# A nanobody against a phosphate ABC transporter substrate-binding protein

The nanobody covers a largely polar patch where several loops meet the end of a helix. This surface belongs to a phosphate ABC transporter substrate-binding protein from Gammaproteobacteria. All structures and binding effects here are computed, not measured.

Target sequence: MKLIFIVLFVLVTQQSYANGRIVVVVSDQSGIESLDNQQVANIFLARTKIFPNGNHAIPVELNDNNIRSLFYQGISGKTPSQLNAYWTTLVFTGKGKPPKRISDNEKLYNQLIENPDTIGYIFENQIHDKKLKVVYRFP

Starting nanobody: DVQLQESGGGLVQAGGSLRLSCAASGSLSSMRSVGWWRQAPGKEREFVARIERDGDTLLADSVKGRFTISIDSAENTLALQMNRLKPEDTAVYYCFAYLRRRYWGQGTQVTVSS

Residues are numbered sequentially along each chain, not by an antibody scheme, and every change is made in the binder.

At the start, the binder's CDR1 and CDR2 loops meet target Gln29, and CDR2 also reaches target Asp28, Ile113 and Lys131. CDR3 lies against target Pro116 and Asp117, while framework residues Trp37 and Phe47 rest on target Asn115 and Glu114, respectively.

## CDR2 and the target's Asp28, Gln29 and Lys131

What follows from changing arginine 50 to asparagine, glutamate 52 to lysine, aspartate 56 to phenylalanine and arginine 102 to lysine?

The variant is predicted to bind more weakly than the starting design, which remains the current lead. All the original residues form salt bridges: Arg50 with target Asp28, Glu52 and Asp56 with target Lys131, and Arg102 with target Asp117. The variant has no reliable pose, but replacing the acids beside Lys131 with a positive charge and a ring plausibly spoils the charge match.

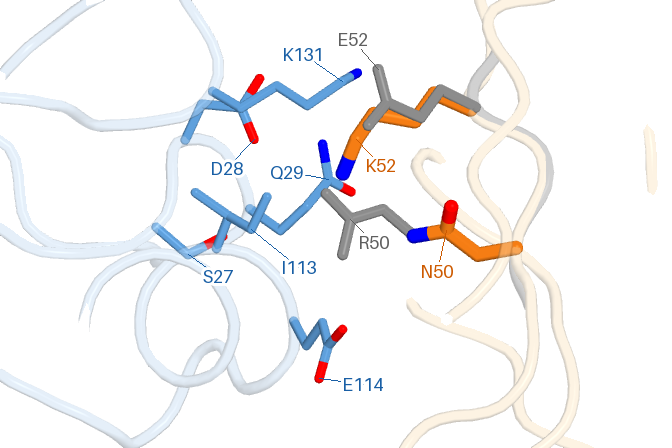
Glutamate 52 to lysine and arginine 50 to asparagine are laid onto the earlier pose, with old side chains gray, new ones orange, and target residues including Asp28, Gln29 and Lys131 blue. Here and below, any dashes link polar atoms that lie close in one sampled model; some don't hold up in repeat predictions, and the text doesn't count them.

How does the binder respond to serine 33 to aspartate, arginine 50 to isoleucine and tyrosine 98 to valine?

This step is predicted to be damaging and is dropped. In the current lead, Ser33 hydrogen-bonds to target Gln29, Arg50 lies against it, and Tyr98 grazes the same loop. The new contacts are uncertain, though adding an acid while removing a positive charge probably suits the neighbourhood of target Asp28 poorly.

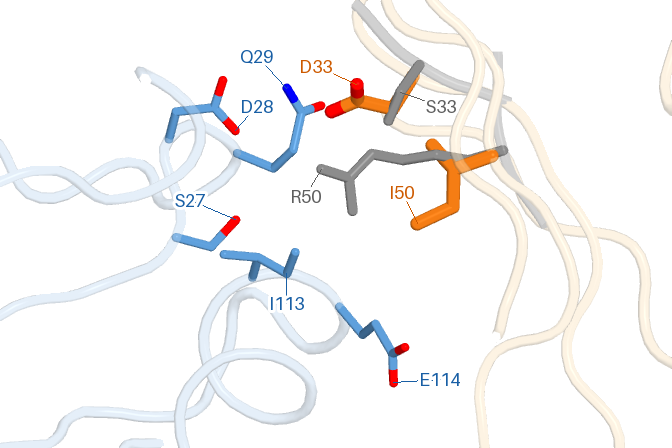
Arginine 50 to isoleucine and serine 33 to aspartate are overlaid on the earlier pose near target Asp28, Gln29 and Ile113.

What about glutamate 52 to aspartate, leucine 58 to isoleucine and arginine 101 to lysine?

The combination is predicted to be advantageous and becomes the current lead. The shorter Asp52 keeps the salt bridge to target Lys131 and stays near the like charge of Asp28, but loses contact with Gln29. Ile58 only brushes target Ile113 and Lys131, where leucine packed, and position 101 has no steady contact before or after.

Nearby, binder Asp54 gains salt bridges to target Lys130 and Lys131, and binder Asp56 settles against Lys131. A closer fit of this acidic loop to the lysines may explain the gain, though no single change is isolated.

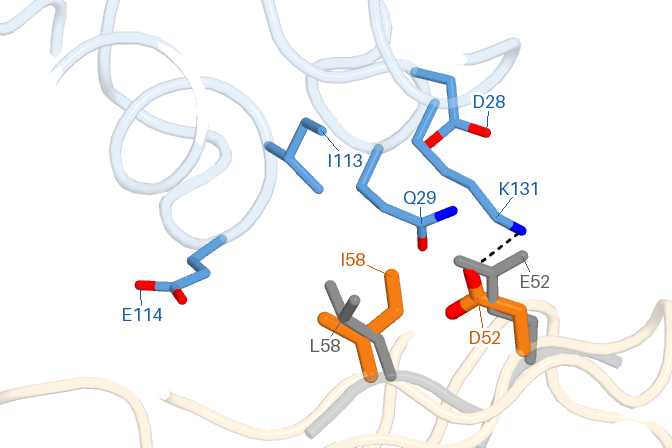
Glutamate 52 to aspartate and leucine 58 to isoleucine appear with target Asp28, Gln29, Ile113 and Lys131.

## The polar side chains of the CDR loops

What is the effect of serine 33 to tryptophan, aspartate 54 to threonine, aspartate 56 to glutamate and arginine 102 to asparagine?

Much weaker binding is predicted, so the current lead stands. Arg102 bonds to the backbone of target Gln29, rests on Pro116 and pairs with Asp117, a span that short, neutral asparagine is unlikely to cover. Thr54 also lacks the charge that suits the target lysines. With no dependable pose for the variant, these reasons are inferences.

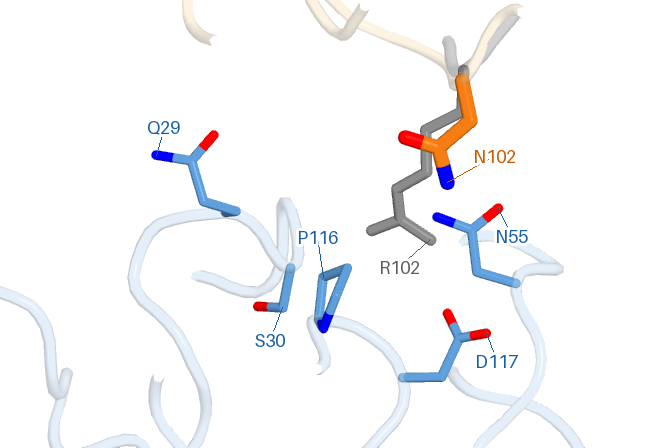
Arginine 102 to asparagine is placed on the earlier pose beside target Gln29, Pro116 and Asp117.

Where do serine 33 to glycine, aspartate 54 to asparagine and leucine 99 to alanine take the design?

They are predicted to be highly damaging and are not kept. Glycine lacks the hydroxyl that Ser33 can offer target Gln29, and asparagine cannot form the salt bridges of Asp54 with target Lys130 and Lys131. Leu99 has no steady target contact, although it might shape CDR3. How the variant sits is unresolved.

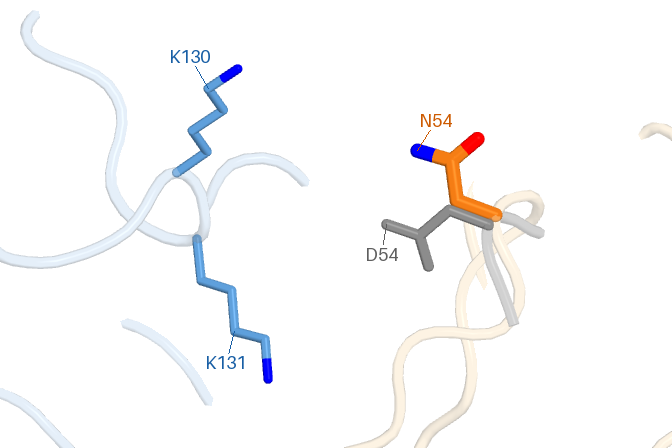
Aspartate 54 to asparagine is shown with target Lys130 and Lys131.

What happens with arginine 50 to threonine, aspartate 56 to serine and arginine 102 to serine?

This design is predicted to bind far more weakly and is set aside. In the current lead, Arg50 reaches the backbone of target Ile113 and Glu114, while Asp56 and Arg102 pair with target Lys131 and Asp117. No clear binding arrangement emerges, perhaps because small hydroxyl side chains supply neither the reach nor the charges.

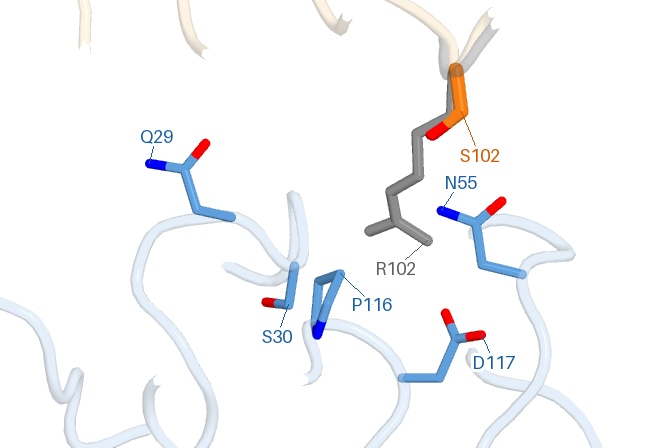
Arginine 102 to serine is overlaid on the earlier pose near target Gln29, Pro116 and Asp117.

How do serine 33 to lysine, arginine 50 to valine, aspartate 52 to threonine and aspartate 56 to threonine fare?

Together they are predicted to be very damaging, and the current lead is retained. The threonines remove acidic partners of target Lys131, valine has no side-chain donor for the target backbone, and lysine may crowd the spot where Ser33 meets target Gln29. The variant cannot be placed well enough to check these possibilities.

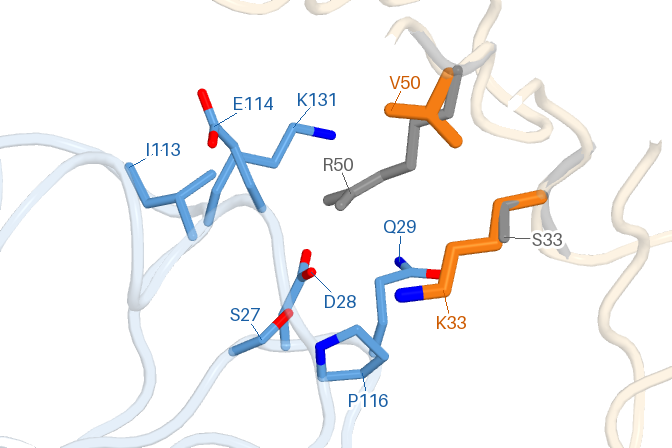
Arginine 50 to valine and serine 33 to lysine are laid onto the earlier pose with target Asp28, Gln29, Ile113 and Glu114.

## Around the target's Gln29 loop and helix end

What comes of arginine 32 to serine, leucine 59 to methionine and tyrosine 98 to aspartate?

The prediction is for much weaker binding, with no settled pose, and the changes are discarded. Arg32 only skims target Asp28 and Gln29, Leu59 skims target Glu114, and Tyr98 lies against Gln29. These modest contacts hardly explain so large a loss, although added negative charge near Asp28 may contribute.

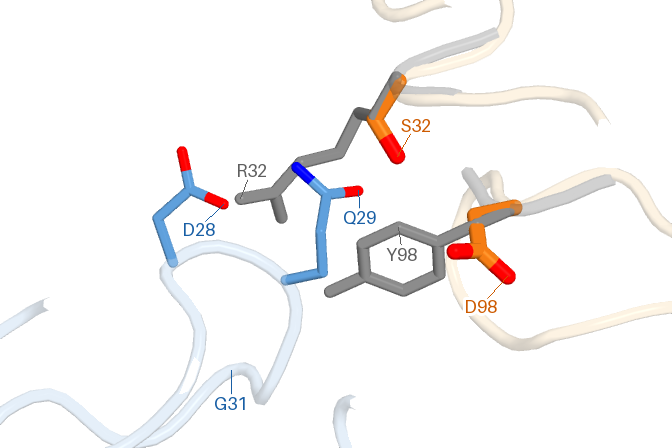
Tyrosine 98 to aspartate and arginine 32 to serine are placed on the earlier pose beside target Asp28, Gln29 and Gly31.

And arginine 32 to lysine, serine 33 to glycine, isoleucine 58 to phenylalanine and tyrosine 98 to proline?

This step is predicted to be strongly damaging and goes no further. It removes the Ser33 hydroxyl and the Tyr98 ring, both next to target Gln29. Proline may also distort CDR3, and phenylalanine may not fit where Ile58 brushes target Ile113 and Lys131. The variant's own contacts remain unknown.

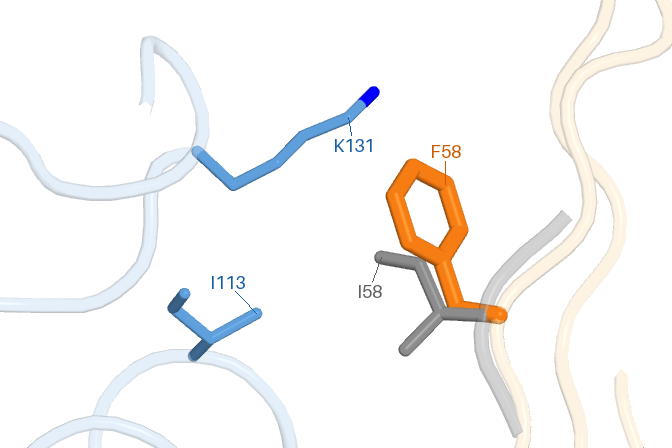
Isoleucine 58 to phenylalanine is overlaid on the earlier pose with target Ile113 and Lys131.

What results from arginine 50 to methionine, aspartate 56 to leucine, leucine 59 to phenylalanine and arginine 102 to lysine?

The variant is predicted to bind much more weakly, leaving the current lead in place. Methionine is long but cannot donate arginine's hydrogen bonds to the backbone of target Ile113 and Glu114, and leucine cannot form a salt bridge with target Lys131. Lys102 keeps its charge but lacks arginine's broad, flat tip. Without a trustworthy pose, lost polar contacts are only a likely cause.

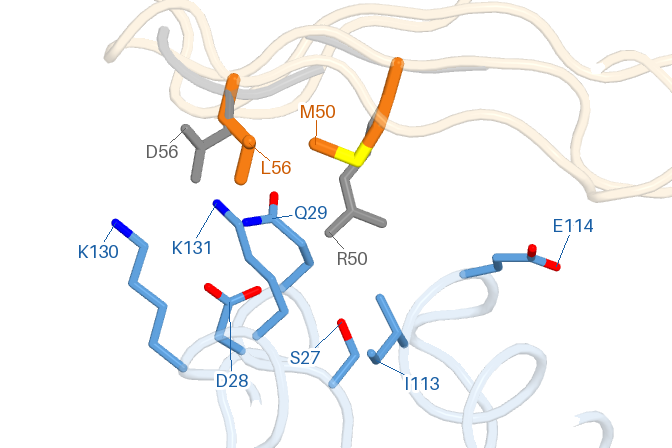
Arginine 50 to methionine and aspartate 56 to leucine are laid onto the earlier pose near target Gln29, Ile113, Glu114 and Lys131.

What is the effect of serine 29 to leucine, isoleucine 58 to leucine, tyrosine 98 to asparagine and lysine 101 to arginine?

This design is predicted to bind far more tightly and becomes the current lead, with positions 58 and 101 back at their starting residues. Asn98 hydrogen-bonds to the backbone of target Gln29, a residue that tyrosine packed against. Leu58 lightly touches target Ile113, Glu114 and Lys131, Arg101 grazes target Asn55, and binder Leu29, like the serine before it, has no steady contact.

Elsewhere, binder Arg32 now packs against target Gln29, Trp37 against target Glu114, and Glu44 pairs with target Lys100. Binder Asp54 loses its salt bridges and Asp56 its packing on target Lys131. The gain may reflect a resettling of the whole interface, and no one change can be credited.

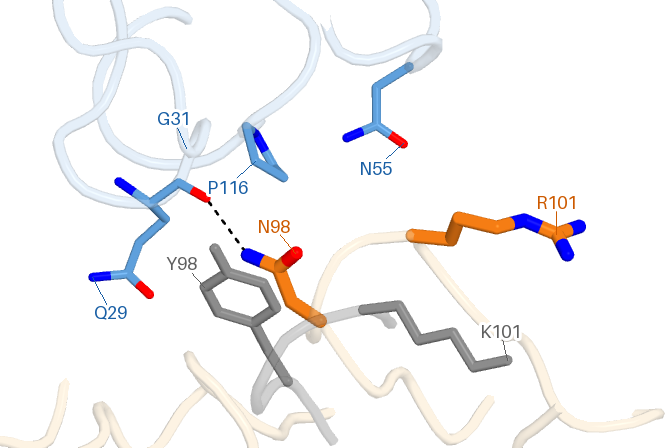
Tyrosine 98 to asparagine and lysine 101 to arginine appear with target Gln29, Gly31, Asn55 and Pro116.

What about leucine 29 to serine, aspartate 54 to serine and asparagine 98 to tyrosine?

These changes are predicted to be very damaging and are not adopted. Binder positions 29 and 54 have no steady contact in either design. Tyr98 trades the bond to the Gln29 backbone for packing on target Gln29 and Ser30 and backbone bonds to Ser30 and Gly31, so local contacts do not explain the loss.

However, binder Arg32, Trp37 and Phe96 lose their packing on target Gln29, Glu114 and Pro116, respectively. The larger ring may make its contacts at its neighbours' expense, or the other changes may alter loop shape.

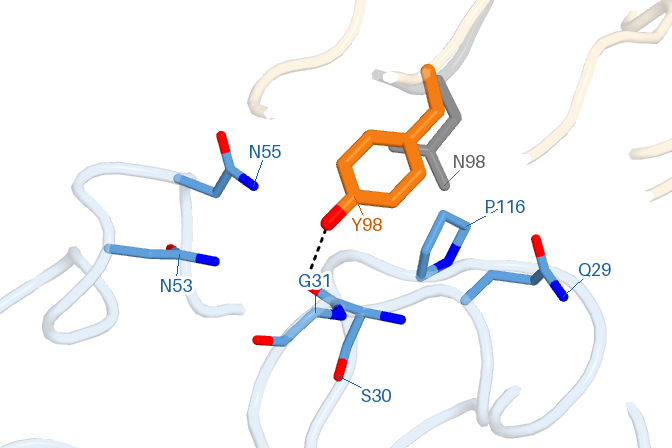
Asparagine 98 to tyrosine is shown with target Gln29, Ser30, Gly31 and Pro116.

## CDR2 and CDR3 between target Asp28 and Pro116

How do serine 33 to aspartate, arginine 50 to glycine, aspartate 52 to histidine and phenylalanine 96 to methionine fare?

Far weaker binding is predicted, and the current lead stays. There, Ser33 and Asp52 hydrogen-bond to target Gln29, Arg50 links target Asp28 to the Ile113 backbone, and Phe96 rests on target Pro116. The variant finds no convincing pose. Any relief from removing the acid at 52 near Asp28 is presumably outweighed by lost contacts and the new acid at 33.

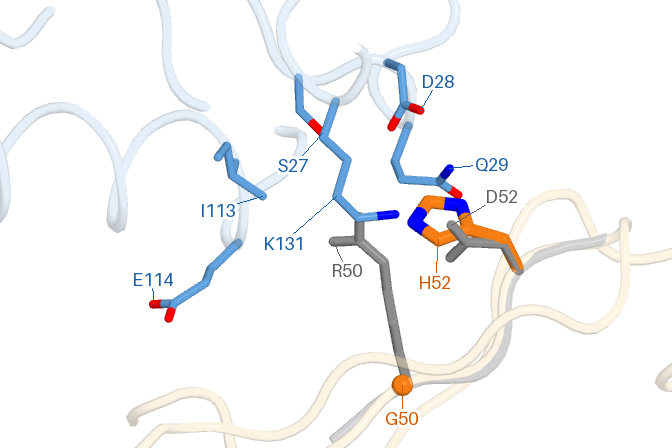
Arginine 50 to glycine and aspartate 52 to histidine are placed on the earlier pose near target Asp28, Gln29 and Ile113.

What follows from aspartate 52 to leucine, leucine 58 to tyrosine, asparagine 98 to phenylalanine and arginine 102 to valine?

The step is predicted to be severely damaging and is dropped. Asp52 and Asn98 both hydrogen-bond to target Gln29. Arg102 lies against target Ser30, Asn55 and Pro116, bonds to the backbone of Ser30 and Pro116, and pairs with Asp117. Nonpolar side chains cannot supply such bonds, which may be why the variant has no well-defined position.

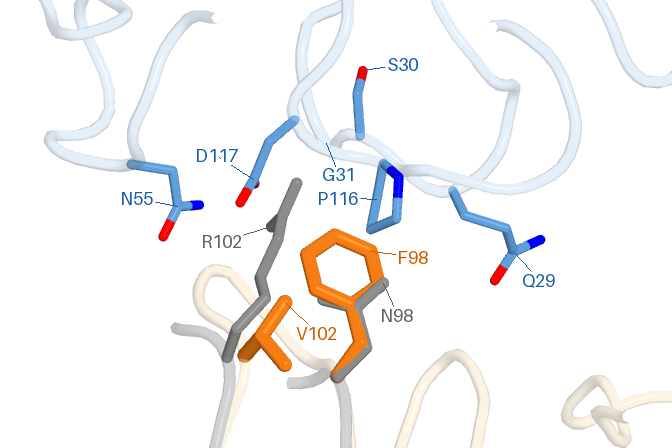
Arginine 102 to valine and asparagine 98 to phenylalanine are overlaid on the earlier pose with target Gln29, Ser30, Pro116 and Asp117.

What happens with serine 33 to glycine, arginine 50 to alanine, aspartate 52 to isoleucine and leucine 58 to methionine?

The result is predicted to bind much more weakly and is not carried forward. Ser33, Arg50 and Asp52 all engage target Gln29, whereas Leu58 makes only glancing contacts. The new arrangement is uncertain, but stripping polar partners from Gln29 and Asp28 is a plausible cause.

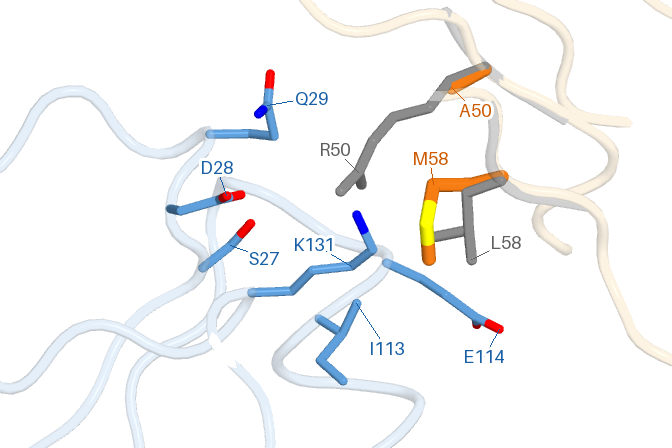
Arginine 50 to alanine and leucine 58 to methionine are laid onto the earlier pose near target Asp28, Gln29, Ile113 and Lys131.

## The interface as a whole

The best design overall differs from the start by serine 29 to leucine, glutamate 52 to aspartate and tyrosine 98 to asparagine. It is predicted to bind far more tightly than the starting nanobody, with moderate confidence in the modelled interface.

Final sequence: DVQLQESGGGLVQAGGSLRLSCAASGSLLSMRSVGWWRQAPGKEREFVARIDRDGDTLLADSVKGRFTISIDSAENTLALQMNRLKPEDTAVYYCFANLRRRYWGQGTQVTVSS

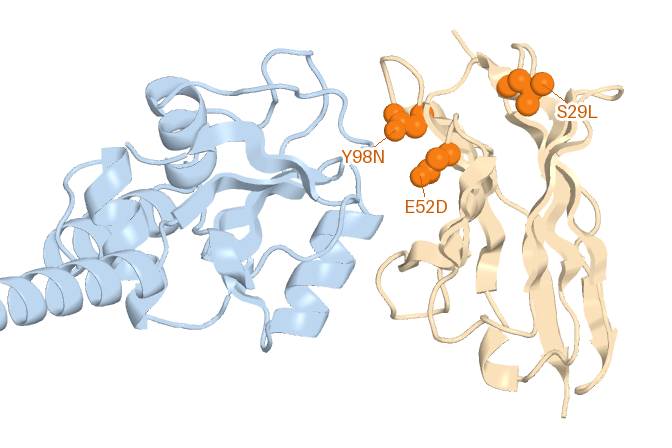
The final complex has the target in pale blue and the binder in pale orange, with side chains that differ from the start as orange spheres.

What does this target want from a binder?

The predictions favor polar partners around target Gln29: a small hydroxyl at binder position 33, aspartate at 52 and asparagine at 98. Asn98 is favored in company with Leu29, whose role the contacts leave unexplained. They also favor arginines at 50 and 102, each combining packing, backbone hydrogen bonding and a salt bridge, to target Asp28 and Asp117 respectively. The binder's aromatic Trp37, Phe47 and Phe96 cover target Glu114 through Pro116, and Glu44 pairs with target Lys100. The salt bridges from Asp54 appear dispensable, since the best design lacks them.

The predictions disfavor combinations that replace Ser33, Arg50 or Arg102, strip the acids from CDR2, or add negative charge near target Asp28. Because every step bundles several changes, these preferences are firmer for the network as a whole than for any single position.